Nanobody variants against MTBMA_c00490

The target was the uncharacterized protein MTBMA_c00490 from Methanothermobacter marburgensis.

Target sequence: MEVFDMKSFLGDEVIVRQSSGYSCGPAALATVLRNLGVHCSEAELAELAGTDESGTTMYGLILAATSKGVSARGVRMEISDLRRNHIAFVRYGDTAHYTVVLSVDDRNITLADPAMGRIRIRRDIFSKIFTGNVLVVEREED

Starting nanobody, numbered sequentially along the chain: EVQLVESGGGVVQPGGSLRLSCAASGSLSDMDVLYWYRQAAGIERELIATILSSGIKSYVDSVKGRFTISRDNSENTMYLQMNSLRAEDTGLYYCAAARVTEWSSKRYWGQGTLVTVSS

The predicted pose of the binder on its target:
């Protein structure tokens, strides 16, 4: 069952959906950048990040975010460290995927997912696919 | 450590042109992203143009078709060609550069050059 956060009662434009099977990185980044007030399309970010049929590297996403004037860094985290707007890298089967964290509680994680939209997944299920790699994107302050 | 110095700012009439330069103390070819920003009075500093080491360029909508970012690695200099200038383009113009790694980025800033568009 999907659980709505009161702050997430925005329309479909809160979540940028991926336009292809390999554009989840740019879509996830577009979602987060939008929340920071940086407006750019998935297509622009895909070009900046060097996205192709193999997907998008963490370096590519950092480069794309940096080129839009925000700070970005890759960090290893435990699930308990995840916060809203962190971009988590997950892997299941042959699929590598980027997804945006909306919230984490004791039992579940809510995601703004480029492929599936707003979803809620059990924490123990998520732990089996979460790689520990996270892209953190922030407004430049230093 | 990279130091950036802008030049070419000044007073120009609406419809006029200016070319800004950004000279670097270190090699610009080692930077992954080069930028121009501007800041008008009372407004937050705005990114207006970028050029990646790959050659990809991006512009904010308000300057598309009027401004061109470029680099000349042999002169170790980046440029902003500004055409069809408007009063709204008045402000302090900064160049910036960033180096990107697999895990982070580092940005360097110039001191700014003033552009005034007035009749």
């Amino acid at each position: 069952m999907e659980v709505f956060d009161m702050k997430s009662f925005l329309g479909d434009e809160v979540i940028v959906r991926q336009s292809s099977g390999y554009s989840c990185g740019p879509a996830a980044l577009a979602t987060v950048l939008r929340n920071l007030g940086v407006h750019c399309s998935e297509a622009e970010l895909a070009e900046l990040a060097g996205t192709d049929e193999s997907g998008t590297t963490m370096y590519g996403l950092i480069l794309a975010a940096t080129s839009k004037g925000v700070s970005a860094r890759g960090v290893r985290m435990e699930i308990s460290d995840l916060r809203r707007n962190h971009i988590a890298f997950v892997r299941y089967g042959d699929t590598a995927h980027y997804t945006v964290v909306l919230s984490v509680d004791d039992r579940n994680i809510t995601l703004a997912d480029p492929a599936m939209g707003r979803i809620r997944i059990r924490r123990d299920i998520f732990s089996k696919i979460f790689t520990g790699n996270v892209l953190v994107v922030e407004r430049e302050e230093d | 450590e990279v130091q950036l110095v802008e030049s070419g700012g000044g007073v120009v009439q609406p419809g006029g042109s200016l070319r800004l330069s950004c000279a670097a103390s270190g090699s610009l070819s080692d930077m992954d992203v080069l930028y121009w920003y501007r800041q008008a009075a009372g407004i937050e500093r705005e990114l207006i143009a970028t050029i990646l080491s790959s050659g990809i360029k991006s512009y904010v909508d308000s300057v598309k078709g009027r401004f061109t970012i470029s680099r000349d690695n042999s002169e170790n200099t980046m440029y902003l060609q500004m055409n069809s200038l408007r009063a709204e383009d008045t402000g302090l113009y900064y160049c910036a550069a960033a180096r990107v790694t697999e895990w982070s980025s580092k940005r360097y800033w110039g001191q700014g050059t003033l552009v005034t568009v007035s009749s």

All structures and binding outcomes were computational predictions, and none was measured.

(1) The binder substitutions W103F and S105A, both in CDR3, scored above the starting design and gave the new incumbent. F103 kept the backbone hydrogen bond to target G74 but lost packing there, while A105 still touched target T66 without hydrogen bonding to it. Binder E102 gained contact with target Y59, although these changes did not clearly explain the improvement.

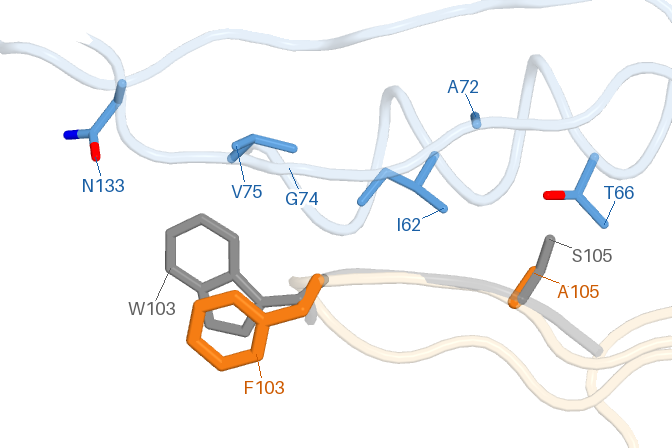
W103F and S105A near target I62, T66 and G74, with old side chains gray, new ones orange and target residues blue. Throughout, dashed lines are the polar contacts of just the one model drawn; the text follows the consensus of the predictions, so the two can differ.

(2) Y35N, V100M and T101W together underperformed the incumbent in silico. In CDR1, the shorter N35 lost the hydrogen bond to the target T66 backbone. In CDR3, M100 retained target Y59, I62 and L63 but lost T66, and W101 only grazed Y59. A looser fit around target T66 may have contributed.

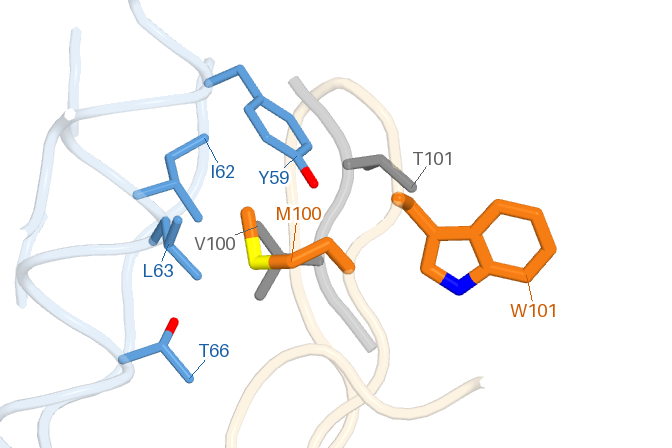
V100M and T101W beside target Y59, I62, L63 and T66.

(3) The variant with L52V and T101W scored about level with the incumbent, which was retained. The smaller V52 in CDR2 still reached target L48 but no longer L63, and W101 remained peripheral despite its bulk. A new salt bridge from binder R45 to target D142 may have helped offset the loss.

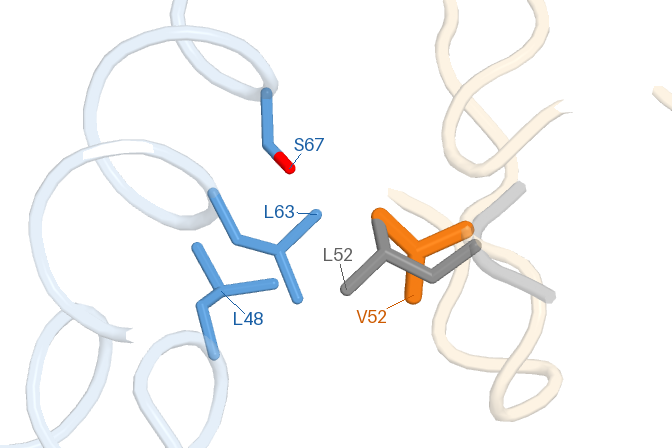
L52V with target L48, L63 and S67.

(4) Combining Y35T, F103I and A105N made no appreciable difference, and the incumbent stayed. T35 had no stable target contact, whereas the N105 amide hydrogen bonded to target T66 and the V70 backbone. I103 preserved the main-chain bond to target G74, which evidently did not require an aromatic side chain.

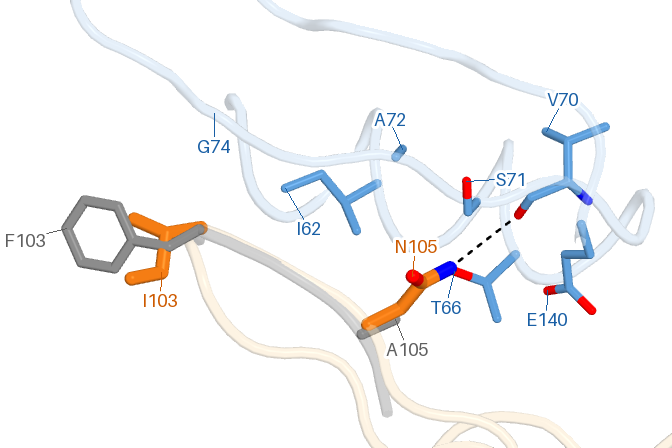
A105N and F103I near target T66, V70 and G74.

(5) Y35N with I56K scored on a par with the incumbent and was not carried forward. In CDR2, K56 formed a salt bridge with target E47 and lay against L48, while N35 gave up the bond to the target T66 backbone. The gain and loss may have cancelled.

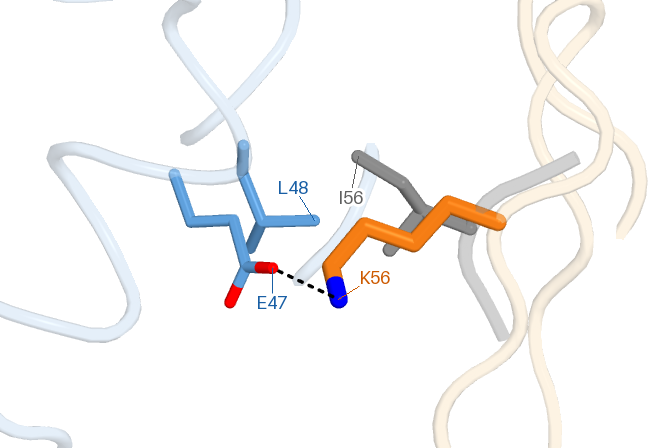
I56K beside target E47 and L48.

(6) V33T, T101L and F103D scored far below the incumbent. Previously, V33 had rested on target S67, T101 had been marginal, and F103 had paired with the target G74 backbone. No reliable pose emerged, so contacts could not explain the drop, though a charge at binder position 103 may have suited its partly nonpolar surroundings poorly.

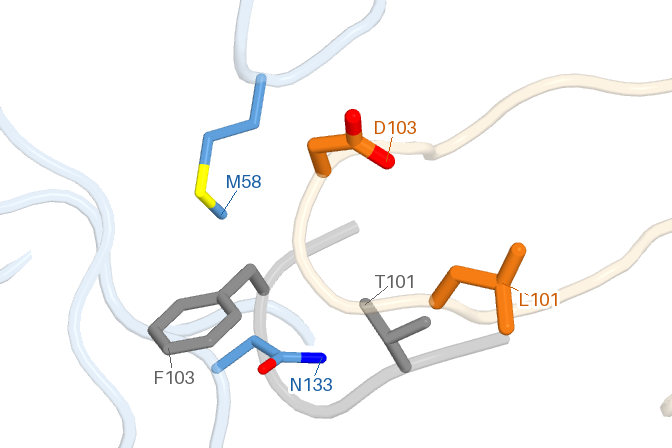
F103D and T101L with target M58 and N133, the old binder overlaid on the new pose.

(7) Pairing I56K with S58L roughly matched the incumbent without replacing it. K56 again formed a salt bridge with target E47, and L58 packed against target L48, which serine had only brushed. However, binder L52 lost L48 and binder D32 lost its bond to target Y59, suggesting an exchange of contacts with little net benefit.

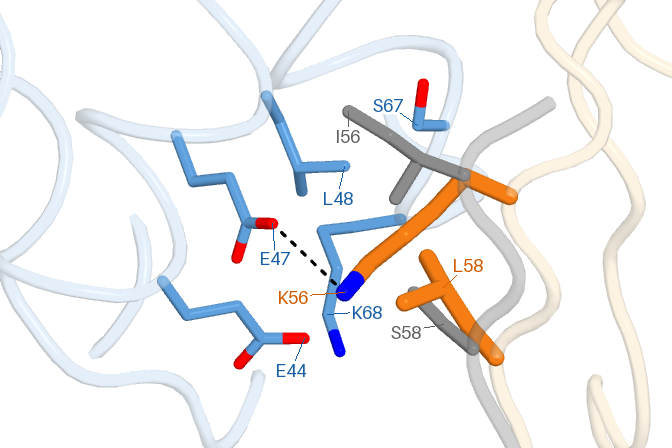
S58L and I56K near target E44, E47 and L48.

(8) With D32P, F103W and S104G, the variant scored much like the incumbent and was set aside. Proline at CDR1 position 32 traded the hydrogen bond to target Y59 for nonpolar contact with L63. W103 restored packing against target G74, and G104, like the serine before it, made only glancing contacts.

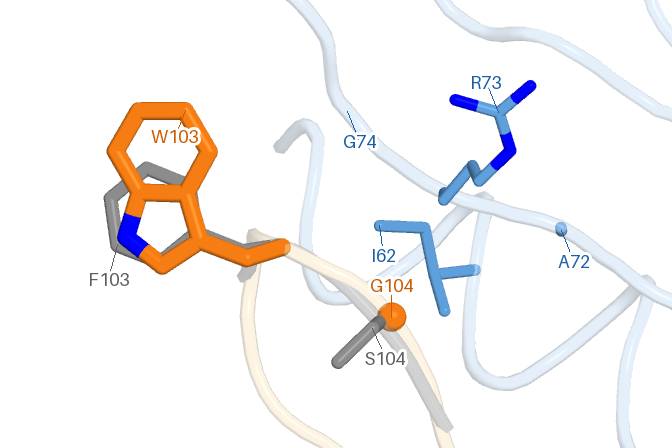
F103W and S104G beside target I62, A72, R73 and G74.

(9) I56F, E102L and S104D underperformed the incumbent in silico by a wide margin. F56 covered target E47 and added L48, L102 kept contact with target Y59, and D104 settled against target R73. These contacts did not explain the decline, although elsewhere binder V33 and Y35 lost target S67, and binder L52 lost target L63.

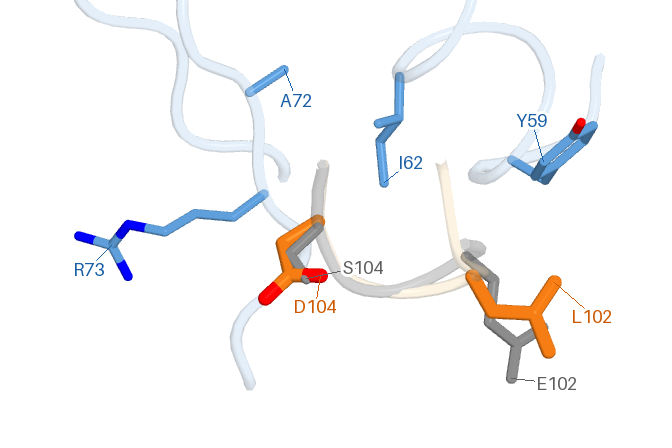
E102L and S104D near target Y59, I62 and R73.

(10) The CDR2 substitutions T50Q and S58V scored far below the incumbent. Both positions touched the target only lightly before and after. Nearby, binder V33, Y35 and L47 lost packing on target S67, T66 and K68, respectively. The longer glutamine may have disturbed the fit at this helix end, but its effect was not isolated.

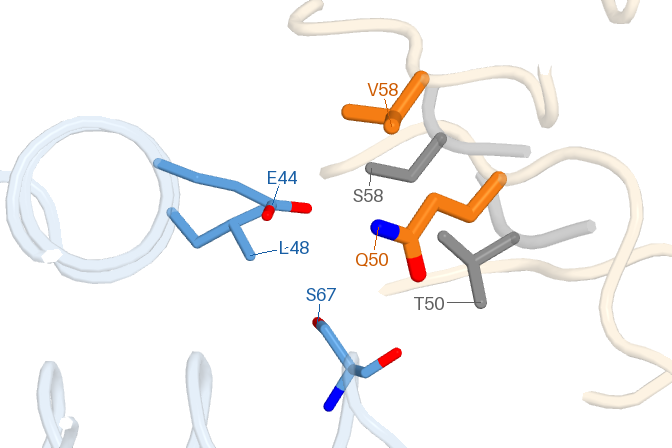
T50Q and S58V with target E44, L48 and S67.

(11) D32N, S58K and F103W outperformed the incumbent in silico and were carried forward. Where serine had scarcely reached, K58 lay along target E44 and L48 and formed a salt bridge with E47, a plausible match of a long, positive side chain to an acidic helix. N32 kept the hydrogen bond to target Y59, and W103 added packing on target G74 and N133. The individual contributions were not separated.

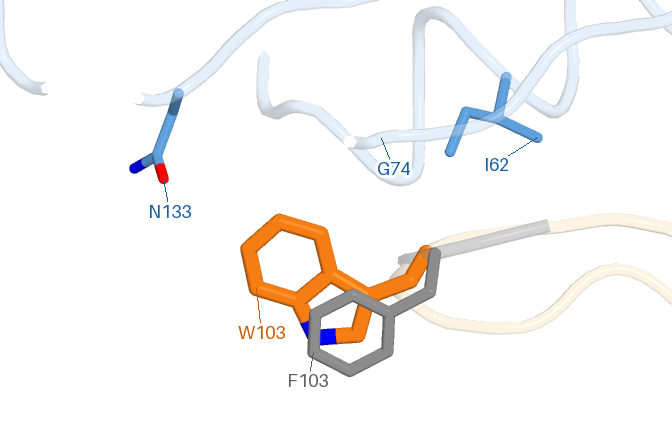
F103W beside target I62, G74 and N133.

(12) The variant carrying T50H and E102W scored far below the new incumbent. In the incumbent, T50 sat against target S67, while E102 skimmed target M58, Y59 and I62. The larger rings may have crowded the interface, but the variant could not be placed with enough confidence to tell.

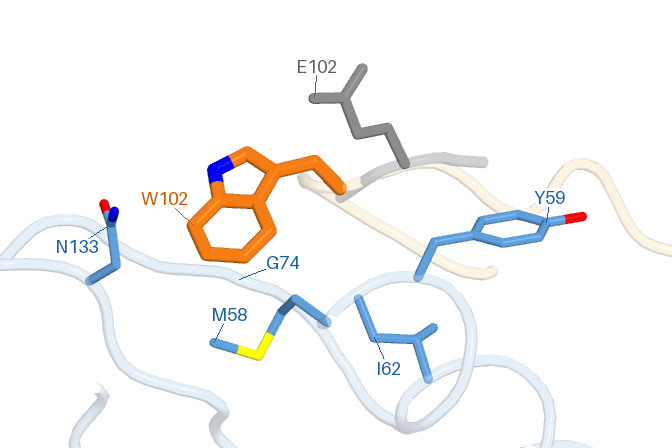
E102W near target M58, Y59 and I62.

(13) Together, N32L, A98H and S104Q heavily underperformed the incumbent in silico. Leucine could not reproduce the side-chain hydrogen bond from N32 to target Y59, and the other substitutions enlarged small CDR3 residues near target T66 and A72. Crowding was conceivable, but the pose was too uncertain to establish a cause.

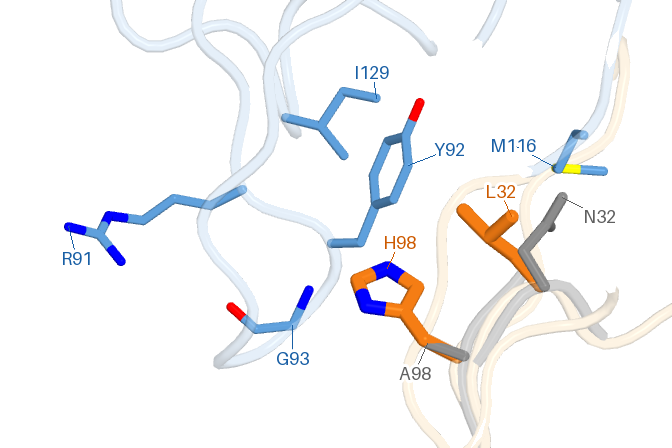
A98H and N32L with target R91, Y92 and M116, the old binder overlaid on the new pose.

(14) W103T plus R107H scored far below the incumbent. W103 had contacted target G74 and N133, and R107 had hydrogen bonded to the target G69 backbone. Shortening both side chains may have deprived CDR3 of support, though no dependable pose was available to show this.

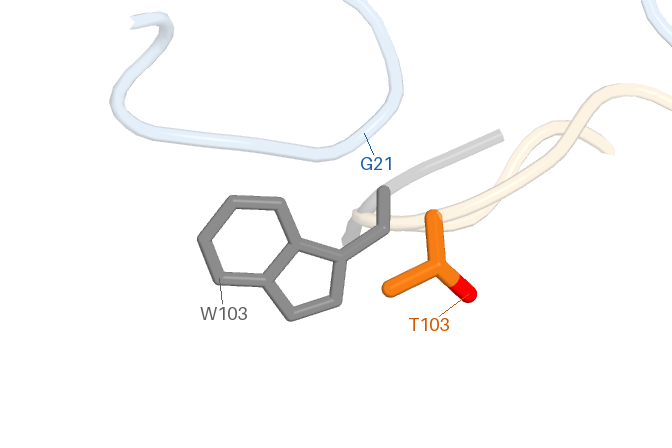
W103T with target G21, the old binder overlaid on the new pose.

(15) Y35Q with A105S scored slightly above the incumbent and replaced it. The Q35 amide hydrogen bonded to the backbones of target T66 and S67, where tyrosine had bonded only to T66. S105 regained its hydrogen bond to target T66 and also bonded to the A72 backbone. Both polar side chains appeared suited to the main-chain groups exposed there.

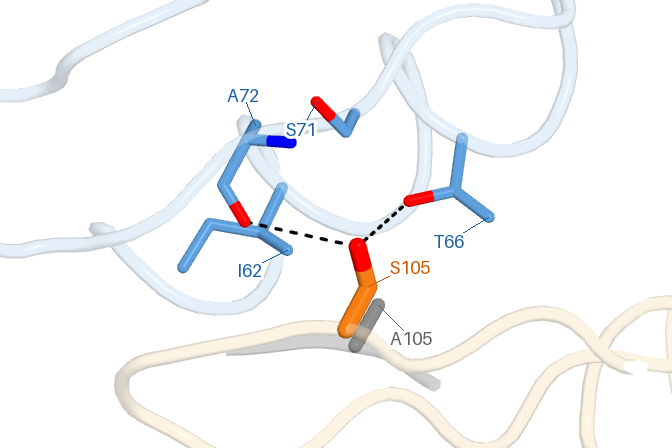
A105S beside target I62, T66, S71 and A72.

(16) M31F, S104G and S105A scored about even with the incumbent and were not adopted. Position 31 stayed out of steady contact, and position 104 remained marginal. A105 still touched target T66 but lost the hydrogen bonds to T66 and A72, suggesting that these were dispensable or were offset, perhaps by binder E102 meeting target Y59.

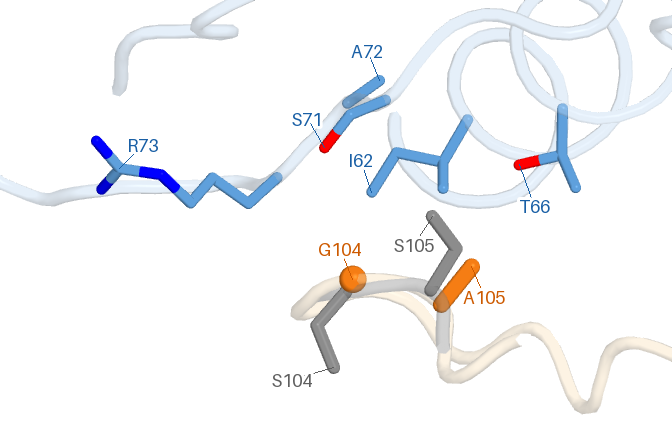
S105A and S104G near target T66, A72 and R73.

(17) Introducing N32D and Q35Y gave a variant that greatly underperformed the incumbent in silico. D32 kept the bond to target Y59 but lost L63, and Y35 bonded to the backbone of target T66 but not S67. Binder T50 also lost its hydrogen bond and packing at S67, so disruption around this helix end was a plausible cause.

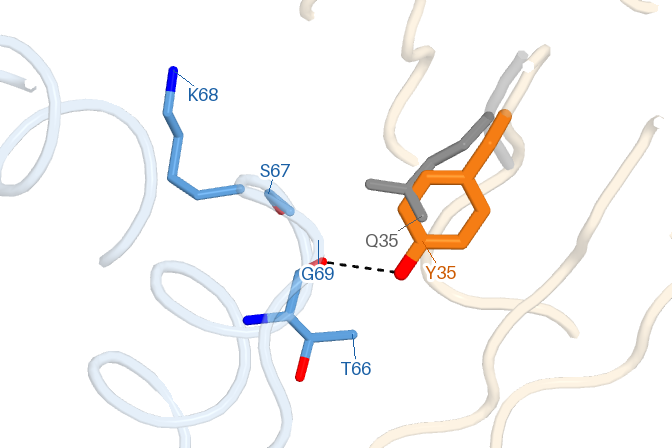
Q35Y beside target T66, S67, K68 and G69.

(18) I56H and K58H scored below the incumbent. H56 kept only slight contact with target E47, and H58 retained target L48 but lost E44 and the E47 salt bridge. Histidine, shorter than lysine and mostly neutral, probably complemented this acidic helix less well. Binder L52 also lost its packing on target L48 and L63.

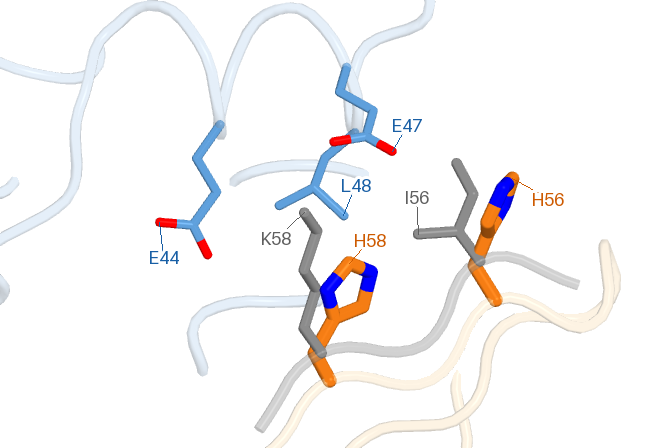
K58H and I56H with target E44, E47 and L48.

The best design overall was variant 15, which differed from the start by D32N, Y35Q and S58K. It scored far above the starting design, and its interface was predicted with confidence.

Final sequence: EVQLVESGGGVVQPGGSLRLSCAASGSLSDMNVLQWYRQAAGIERELIATILSSGIKKYVDSVKGRFTISRDNSENTMYLQMNSLRAEDTGLYYCAAARVTEWSSKRYWGQGTLVTVSS

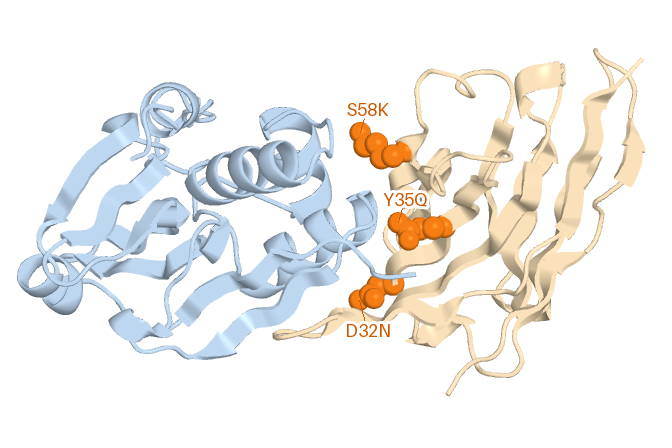
The final complex, with the target pale blue, the binder pale orange and side chains differing from the start shown as orange spheres.

The predictions favored a binder that combined nonpolar packing on the target helices with hydrogen bonds to exposed backbone. Binder V100 covered target Y59, I62, L63 and T66, binder L52 spanned target L48 and L63, and framework L47 met target K68. Around these, the preferred combination had neutral amides at binder positions 32 and 35, bonding to target Y59 and the T66 and S67 backbone, with compact side chains at binder positions 33 and 50. A long, positive residue at binder position 58 suited target E44 and E47, whereas variants with lysine at 56 brought no net gain.

In CDR3, the best model paired the backbones of W103 and S105 with target G74 and A72, while the long, basic R107 reached target T66 and E140. Binder position 103 also tolerated phenylalanine or isoleucine, and 105 alanine or asparagine. The predictions disfavored variants with larger residues at binder position 50, aspartate or threonine at 103, residues larger than serine at 104, or histidines at 56 and 58. Each of these came with other substitutions, so the individual penalties remained inferences.